Side-chain swaps in a minibinder against a Cupin type-2 domain-containing protein

The target was a Cupin type-2 domain-containing protein: MKTFKMISISLLGLFLALSANVRAQDPITAAPNVYKKVILDNDKVRVMQVEFAPGDVAPWHSHPDHFAYALTDGKLEITDKDKSPVVAEIKAGEALFLNATTHMAKNIGETTLKMIVTELKATKKN

The starting minibinder: EAPMEPLSPRIRAEALAGIRRTYRRAVAENPDVRQTEELIDEPAEAIFDDFEESLARGDEDHLWVFLDEDGEGVVYSPAELRRRAREEQ

Here is the predicted structure of the unmutated complex.
């Protein structure tokens, strides 16, 4: 019964792959067209240039504690894991601190959004 | 090819101060994170260097914004920066 055996292997491989992708995705790997450039990477932080053209999607990826500094106005739809989408209105010159998360984001605005994301490598816990 | 001429010391100082204010505000929202040179000043310098590099490449696609002393955004476009540079000559 080759058919039964092949079906079982395929279903198990699919489940494992889906689970691994969601948990393991570094932003640069998951969304290379959005996380454009690492401009600083030291023992404490990684600073990245982020750019969303209109309609661009950053697929599911994970950050440690981080903050985002907006270079332009913009409008993001952000979906955190296990939560409903939230619309964030981005104002140039503003920065927000965000706790560690797994999320996706989409530029639902009409203009290119540029930001700087700074990840904190050594977060809390003495 | 010759790199773009650096922005004047005053424009550079304003931009770096604005980036530092922005980062200090964001870090202050997390009481477990201390404001350190590696968290504030090094990122600010890196952001400014990338900003100046982008200007030298002729990137006209976005506005560059820094916070002033009152916490309001000061808008810089490539055109505005070139205008300021001309006025200082």
């Amino acid at each position: 019964m080759k058919t039964f055996k092949m079906i079982s292997i395929s279903l198990l491989g699919l489940f494992l792959a889906l689970s691994a992708n969601v948990r393991a995705q570094d932003p640069i790997t998951a969304a290379p067209n959005v996380y454009k450039k690492v401009i600083l990477d030291n023992d404490k932080v990684r600073v990245m240039q982020v750019e969303f053209a209109p309609g661009d999607v950053a697929p599911w990826h994970s950050h440690p504690d981080h903050f985002a500094y907006a270079l332009t106005d913009g409008k993001l739809e952000i979906t955190d894991k296990d939560k409903s989408p939230v619309v964030a209105e981005i104002k140039a010159g503003e920065a927000l601190f965000l706790n560690a998360t797994t999320h996706m984001a989409k530029n639902i605005g009409e203009t290119t959004l540029k930001m700087i994301v700074t990840e904190l490598k050594a977060t809390k816990k003495n | 090819e010759a790199p773009m001429e650096p922005l004047s010391p005053r424009i550079r100082a304003e931009a770096l101060a604005g980036i530092r204010r922005t980062y200090r505000r964001a870090v202050a929202e997390n009481p477990d994170v201390r404001q350190t040179e590696e968290l504030i000043d090094e990122p600010a310098e890196a952001i400014f260097d990338d900003f100046e590099e982008s200007l030298a490449r002729g990137d006209e696609d976005h506005l560059w914004v820094f916070l002033d002393e009152d916490g309001e955004g000061v808008v810089y476009s490539p055109a505005e920066l070139r205008r300021r540079a001309r006025e200082e000559q």

All structures and binding outcomes described here were predicted computationally, not measured.

The first variant was p.Pro43Ile + p.Gly73Arg. Pro43, in the binder's second helix, lay against target Leu40 and Val47, while Gly73, in its second strand, had no lasting contact. The pair was predicted to improve binding greatly and became the working design. Ile43 covered target Val45, Val47 and Thr118, and Arg73 met target Ala92 and formed a salt bridge with target Asp73. Better packing, a proline-free helix or the charge pair could each have helped.

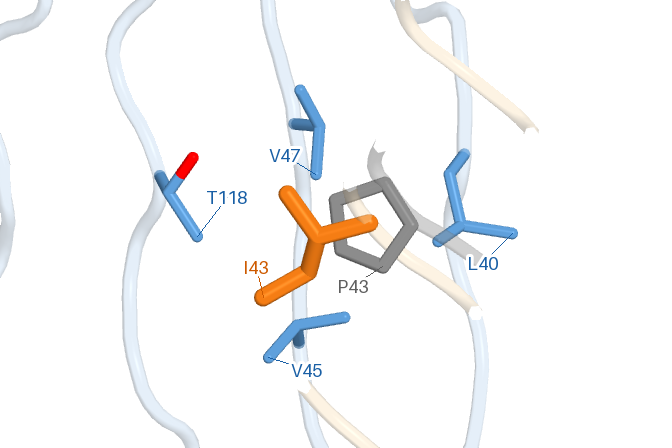
The p.Pro43Ile swap, with the old side chain gray, the new one orange, and target Leu40, Val45, Val47 and Thr118 blue. Throughout, dashed lines are the polar contacts of just the one model drawn; the description keeps to bonds found in a majority of the models.

In p.Ile47Phe + p.Leu67Asn, the second-helix isoleucine had touched target Tyr69 and Ile116, and the first-strand leucine had grazed target Gly93. The modelled interaction got weaker. Phe47 kept the same partners, but binder Tyr23 lost its hydrogen bond and packing with target Thr118, perhaps because the ring crowded the interface.

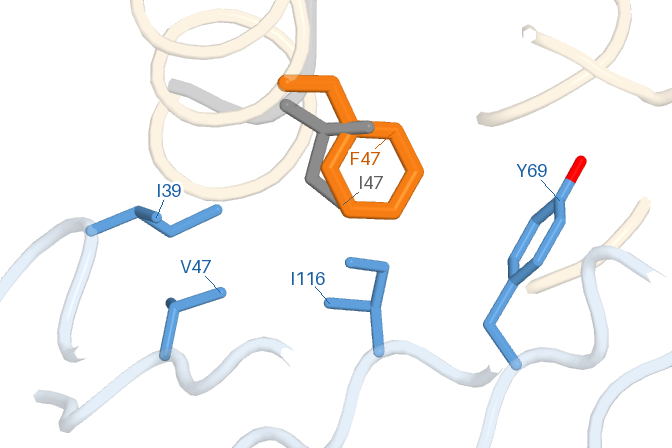
The p.Ile47Phe swap among target Ile39, Val47, Tyr69 and Ile116.

Next came p.Val27Asp + p.Ala46Met + p.Asp59Tyr. First-helix Val27 had rested on target Phe67, second-helix Ala46 on target Leu40, and loop residue Asp59 had brushed target Lys114. The swaps were predicted to impair binding severely. No reliable pose emerged, so charge beside an aromatic ring and excess bulk at binder position 46 remained only plausible causes.

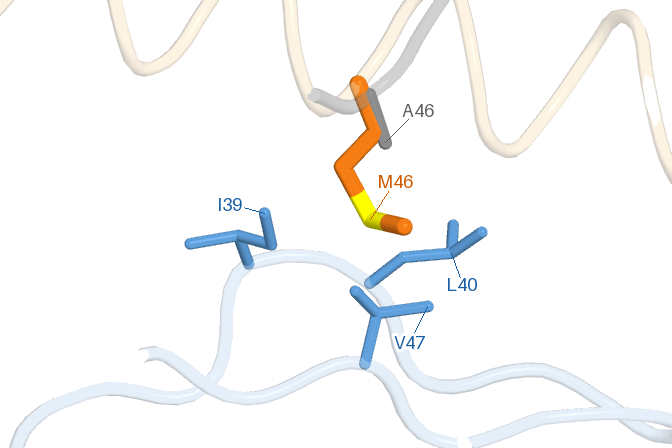
The p.Ala46Met swap, overlaid on the earlier pose, with target Ile39, Leu40 and Val47.

Before p.Ala26Ile + p.Gln35Leu + p.Trp64Met, first-helix Ala26 contacted target Phe67 and Ala95, loop residue Gln35 met target Leu120, and first-strand Trp64 had no stable partner. This variant was predicted to boost binding and was carried forward. Ile26 additionally reached target Phe97, while binder Leu35 and Val33 both gained target Phe67. Fuller burial of these rings probably helped, though no swap was tested alone.

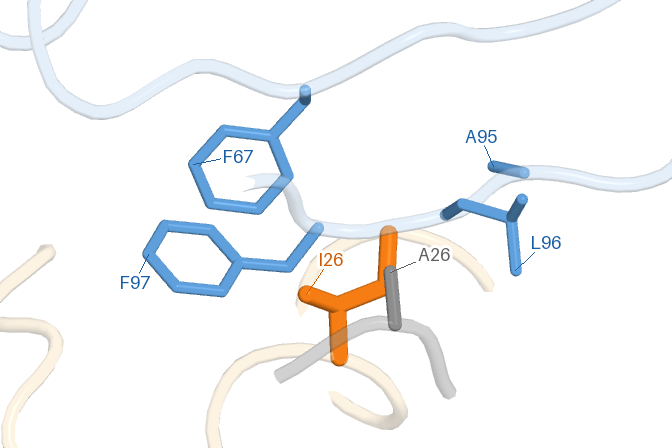
The p.Ala26Ile swap beside target Phe67, Ala95, Leu96 and Phe97.

The variant p.Asn30Asp + p.Asp50Arg changed a loop asparagine lying on target Phe97 and a second-helix aspartate that touched target Ile39, salt-bridged target Lys37 and hydrogen-bonded to target Gln49. The modelled interaction got much weaker. The binder adopted another pose, with neither new residue steadily engaged. Placing a positive charge opposite the lysine was a likely cause.

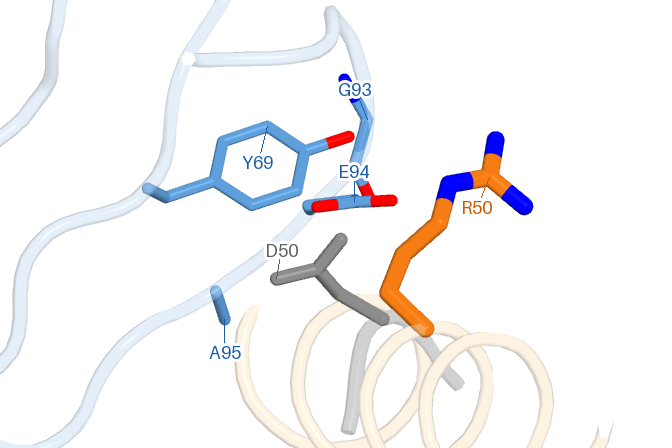
The p.Asp50Arg swap, with the old binder overlaid on the new pose, near target Tyr69, Gly93, Glu94 and Ala95.

With p.Ala46Glu + p.Arg73Met, the residues replaced were the alanine on target Leu40 and the arginine on target Asp73 and Ala92. The combination was predicted to diminish binding sharply, and the binder could not be placed with confidence. It may have suffered from a carboxylate against leucine, the removal of a charge pair, or both.

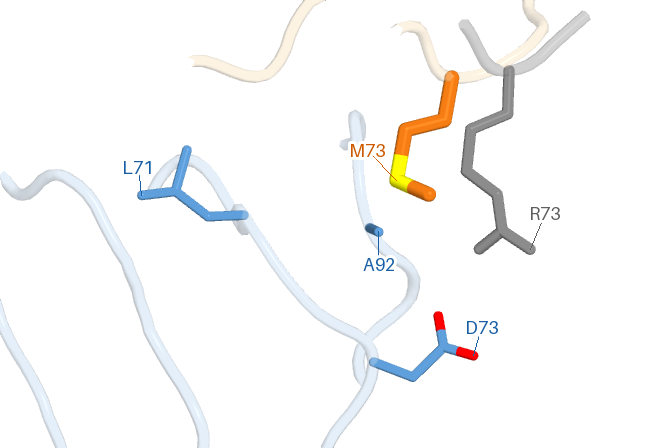
The p.Arg73Met swap with target Leu71, Asp73 and Ala92.

In p.Ile26Val + p.Asn30Glu, both original residues had touched target Phe97, and Ile26 also target Phe67 and Ala95. Predicted binding was essentially unchanged, and the working design stayed. Val26 held the same partners and added target Leu96, while Glu30 still lay on target Phe97. A smaller branched residue apparently sufficed, and the loop could accommodate an acid.

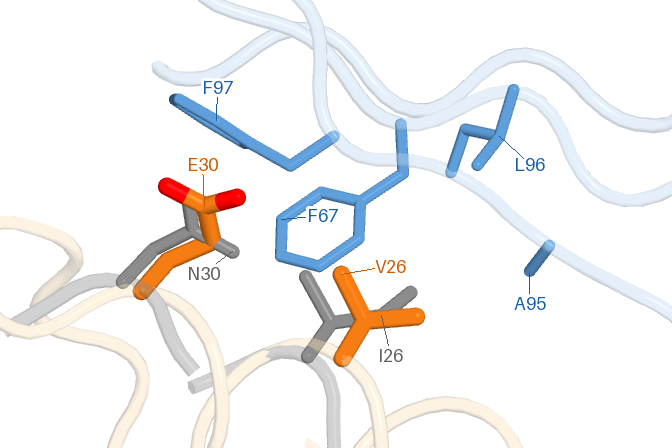
The p.Ile26Val + p.Asn30Glu swaps beside target Phe67, Ala95, Leu96 and Phe97.

The variant p.Ala46Leu + p.Asp61Met replaced the alanine facing target Leu40 and a loop aspartate with a backbone hydrogen bond to target Lys114. It was predicted to impair binding heavily. Leu46 met target Ile39 instead, Met61 only skimmed target Thr72 and Thr111, and binder Asp50 lost its salt bridge to target Lys37. The larger leucine may have displaced the second helix, although the loop swap could also have contributed.

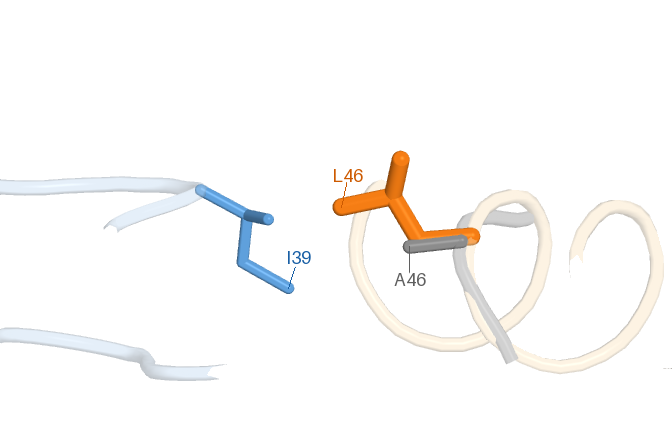
The p.Ala46Leu swap, with the old binder overlaid on the new pose, beside target Ile39.

For p.Ile26Trp + p.Val65Ile, Ile26 started on target Phe67, Ala95 and Phe97. First-strand Val65 lay against target Leu71 and Ala92, with a backbone hydrogen bond to target Tyr69. The modelled interaction became far weaker. Ile65 preserved the valine's contacts, whereas Trp26 traded target Ala95 for Leu120, and binder Leu35 left target Phe67. That pointed tentatively to an oversized tryptophan.

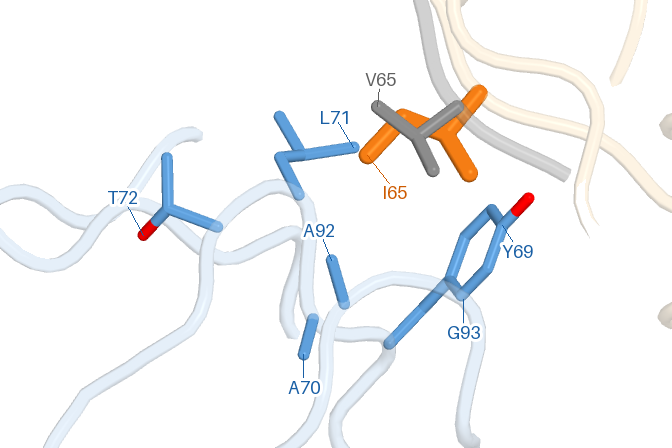
The p.Val65Ile swap among target Tyr69, Leu71, Ala92 and Gly93.

The pair p.Asn30Tyr + p.Ile43Tyr altered the loop contact with target Phe97 and the helical contact with target Val45 and Val47. It was predicted to diminish binding greatly. There was no dependable pose to explain why, though tyrosine may have been too large and polar for the valine patch.

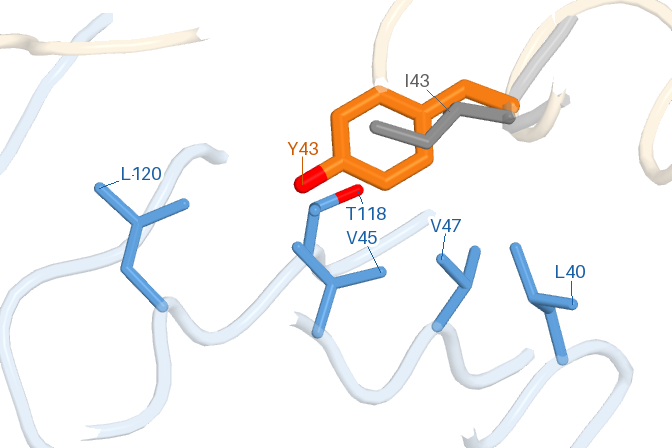
The p.Ile43Tyr swap, overlaid on the earlier pose, with target Leu40, Val45, Val47, Thr118 and Leu120.

In p.His62Val + p.Leu63Ala, two loop neighbours changed: His62 had hydrogen-bonded to target Gln49, and Leu63 had lightly touched target Leu71. The modelled interaction got stronger, and both swaps joined the working design. Val62 and Ala63 only grazed target Lys114 and Leu71, respectively, while binder Ile47 gained target Ile39. The loop's own contacts did not explain the gain; smaller side chains perhaps let the second helix settle.

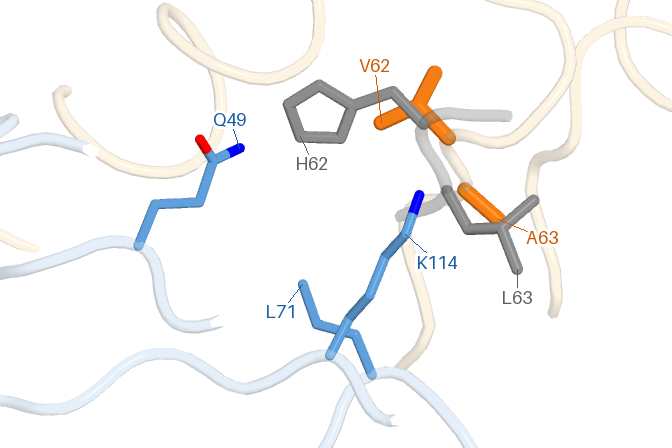
The p.His62Val + p.Leu63Ala swaps with target Gln49, Leu71 and Lys114.

Then came p.Val33Met + p.Ile43His. Loop residue Val33 had covered target Phe67 and Phe97, and Ile43 target Val45 and Val47. The swaps were predicted to impair binding severely. Met33 retained only target Phe97. His43 kept target Val45 and hydrogen-bonded to target Thr118, against which binder Tyr23 no longer packed. The new polar bond seemingly could not repay the lost hydrophobic contact.

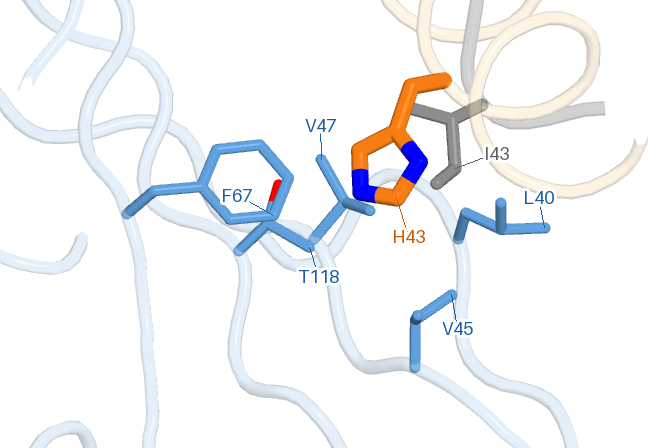
The p.Ile43His swap among target Leu40, Val45, Val47, Phe67 and Thr118.

The variant p.Thr22Met + p.Val33Phe + p.Leu39Gln replaced a first-helix threonine on target Tyr69, the valine on target Phe67 and Phe97, and a second-helix leucine on target Lys44 and Val45. The modelled interaction got much weaker. In an altered pose, Phe33 met target Ile39, and the other two had no steady partners. Added bulk may have disrupted the fit, but the rearrangement obscured the cause.

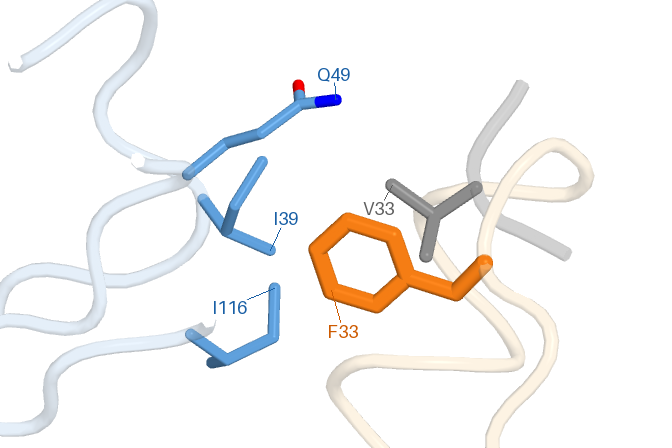
The p.Val33Phe swap, with the old binder overlaid on the new pose, near target Ile39, Gln49 and Ile116.

With p.Thr22Ile + p.Leu39Glu, the threonine on target Tyr69 and the leucine on target Lys44 and Val45 changed again. The pair was predicted to diminish binding sharply. The pose shifted, leaving Ile22 on target Tyr69 and Glu39 against target Leu40. The contacts did not reveal which swap was responsible.

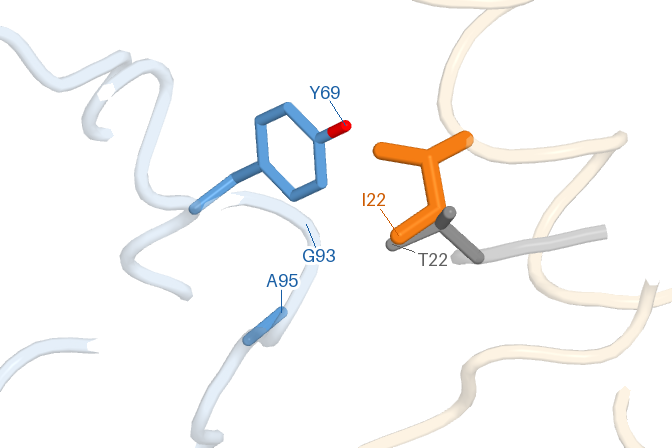
The p.Thr22Ile swap beside target Tyr69, Gly93 and Ala95.

In p.Leu39Asn + p.Val65Ser + p.Val74Ile, Leu39 had contacted target Lys44 and Val45, Val65 target Tyr69, Leu71 and Ala92, and second-strand Val74 nothing consistently. Predicted binding held about level, and the swaps were not kept. Asn39 only brushed target Lys44, while Ser65 retained the valine's contacts and added a hydrogen bond to the backbone of target Leu71. Binder Arg73 switched its salt bridge from target Asp73 to Glu94. Gains and losses may have cancelled.

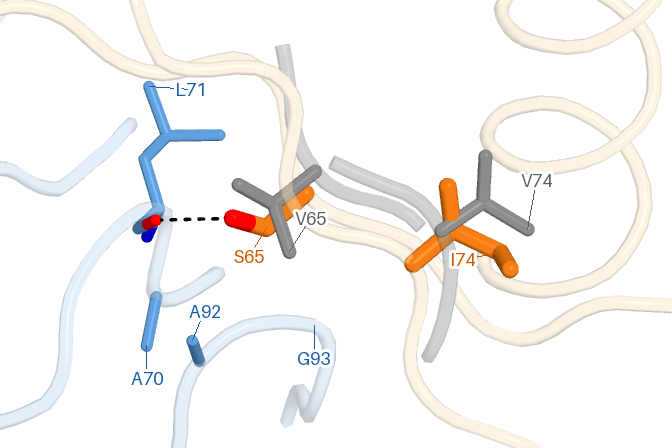
The p.Val65Ser + p.Val74Ile swaps with target Ala70, Leu71, Ala92 and Gly93.

Before p.Leu35Ile + p.Glu42Asp + p.Ile47Lys, Leu35 lay on target Phe67 and Leu120, second-helix Glu42 touched target Leu40 and hydrogen-bonded to target Asn42, and Ile47 met target Ile39 and Ile116. The modelled interaction got weaker. Ile35 kept its partners, but the shorter Asp42 lost the hydrogen bond. Lys47 lay among target Tyr69, Leu71 and Ile116, and binder Tyr23 parted from target Thr118. Reduced reach and a charge in nonpolar surroundings were both plausible costs.

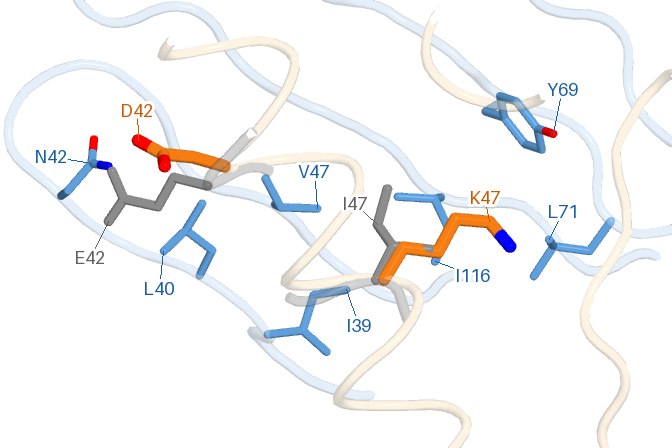
The p.Glu42Asp + p.Ile47Lys swaps among target Ile39, Leu40, Asn42, Tyr69, Leu71 and Ile116.

The variant p.Ala28Gly + p.Met64Leu changed a first-helix alanine with no regular target contact and a first-strand methionine that skimmed target Tyr69 and Leu71. The modelled interaction stayed about the same, as did the working design. Leu64 made the same glancing contacts and Gly28 remained unengaged, suggesting that both positions were peripheral.

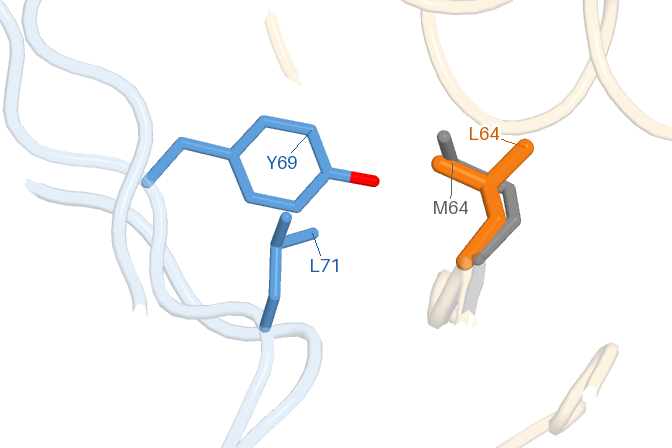
The p.Met64Leu swap beside target Tyr69 and Leu71.

The best design overall carried p.Ala26Ile + p.Gln35Leu + p.Pro43Ile + p.His62Val + p.Leu63Ala + p.Trp64Met + p.Gly73Arg. Together these were predicted to improve binding greatly over the start, with a confidently modelled interface.

Its sequence: EAPMEPLSPRIRAEALAGIRRTYRRIVAENPDVRLTEELIDEIAEAIFDDFEESLARGDEDVAMVFLDEDGERVVYSPAELRRRAREEQ

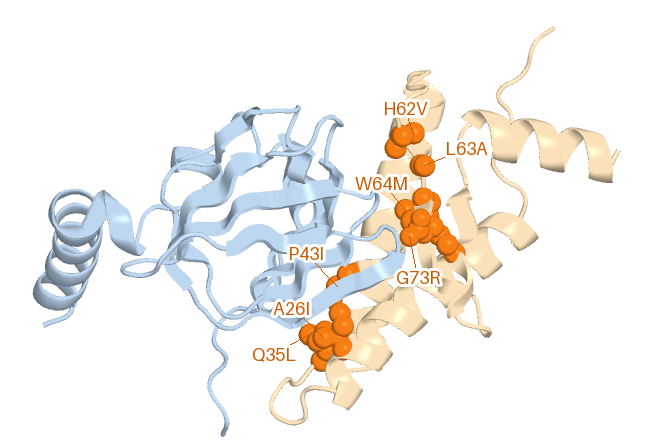
The whole final complex, with the target pale blue, the binder pale orange and side chains that differ from the start as orange spheres.

The predictions favored medium-sized aliphatic side chains over the target's hydrophobic strands. On the binder, that meant isoleucine or valine at 26, with Val33 and Leu35, around target Phe67 and Phe97; isoleucine at 43 on target Val45 and Val47; isoleucine at 47 on target Ile39 and Ile116; and a small alanine at 46 against target Leu40. Polar contacts completed the favored interface: binder Tyr23 to target Thr118, binder Glu42 to target Asn42, binder Asp50 and Glu53 to target Lys37, and binder Arg73 to a nearby target acid. Binder position 65 held its backbone bond to target Tyr69 with every side chain tried.

The predictions disfavored variants with larger residues at binder positions 22, 33 or 46, aromatic rings at 26, 43 or 47, or positive charge at 47 or 50. Because swaps always came in combination, each preference remained an inference, but together they argued for covering the hydrophobic surface without overfilling it and keeping acids opposite target Lys37.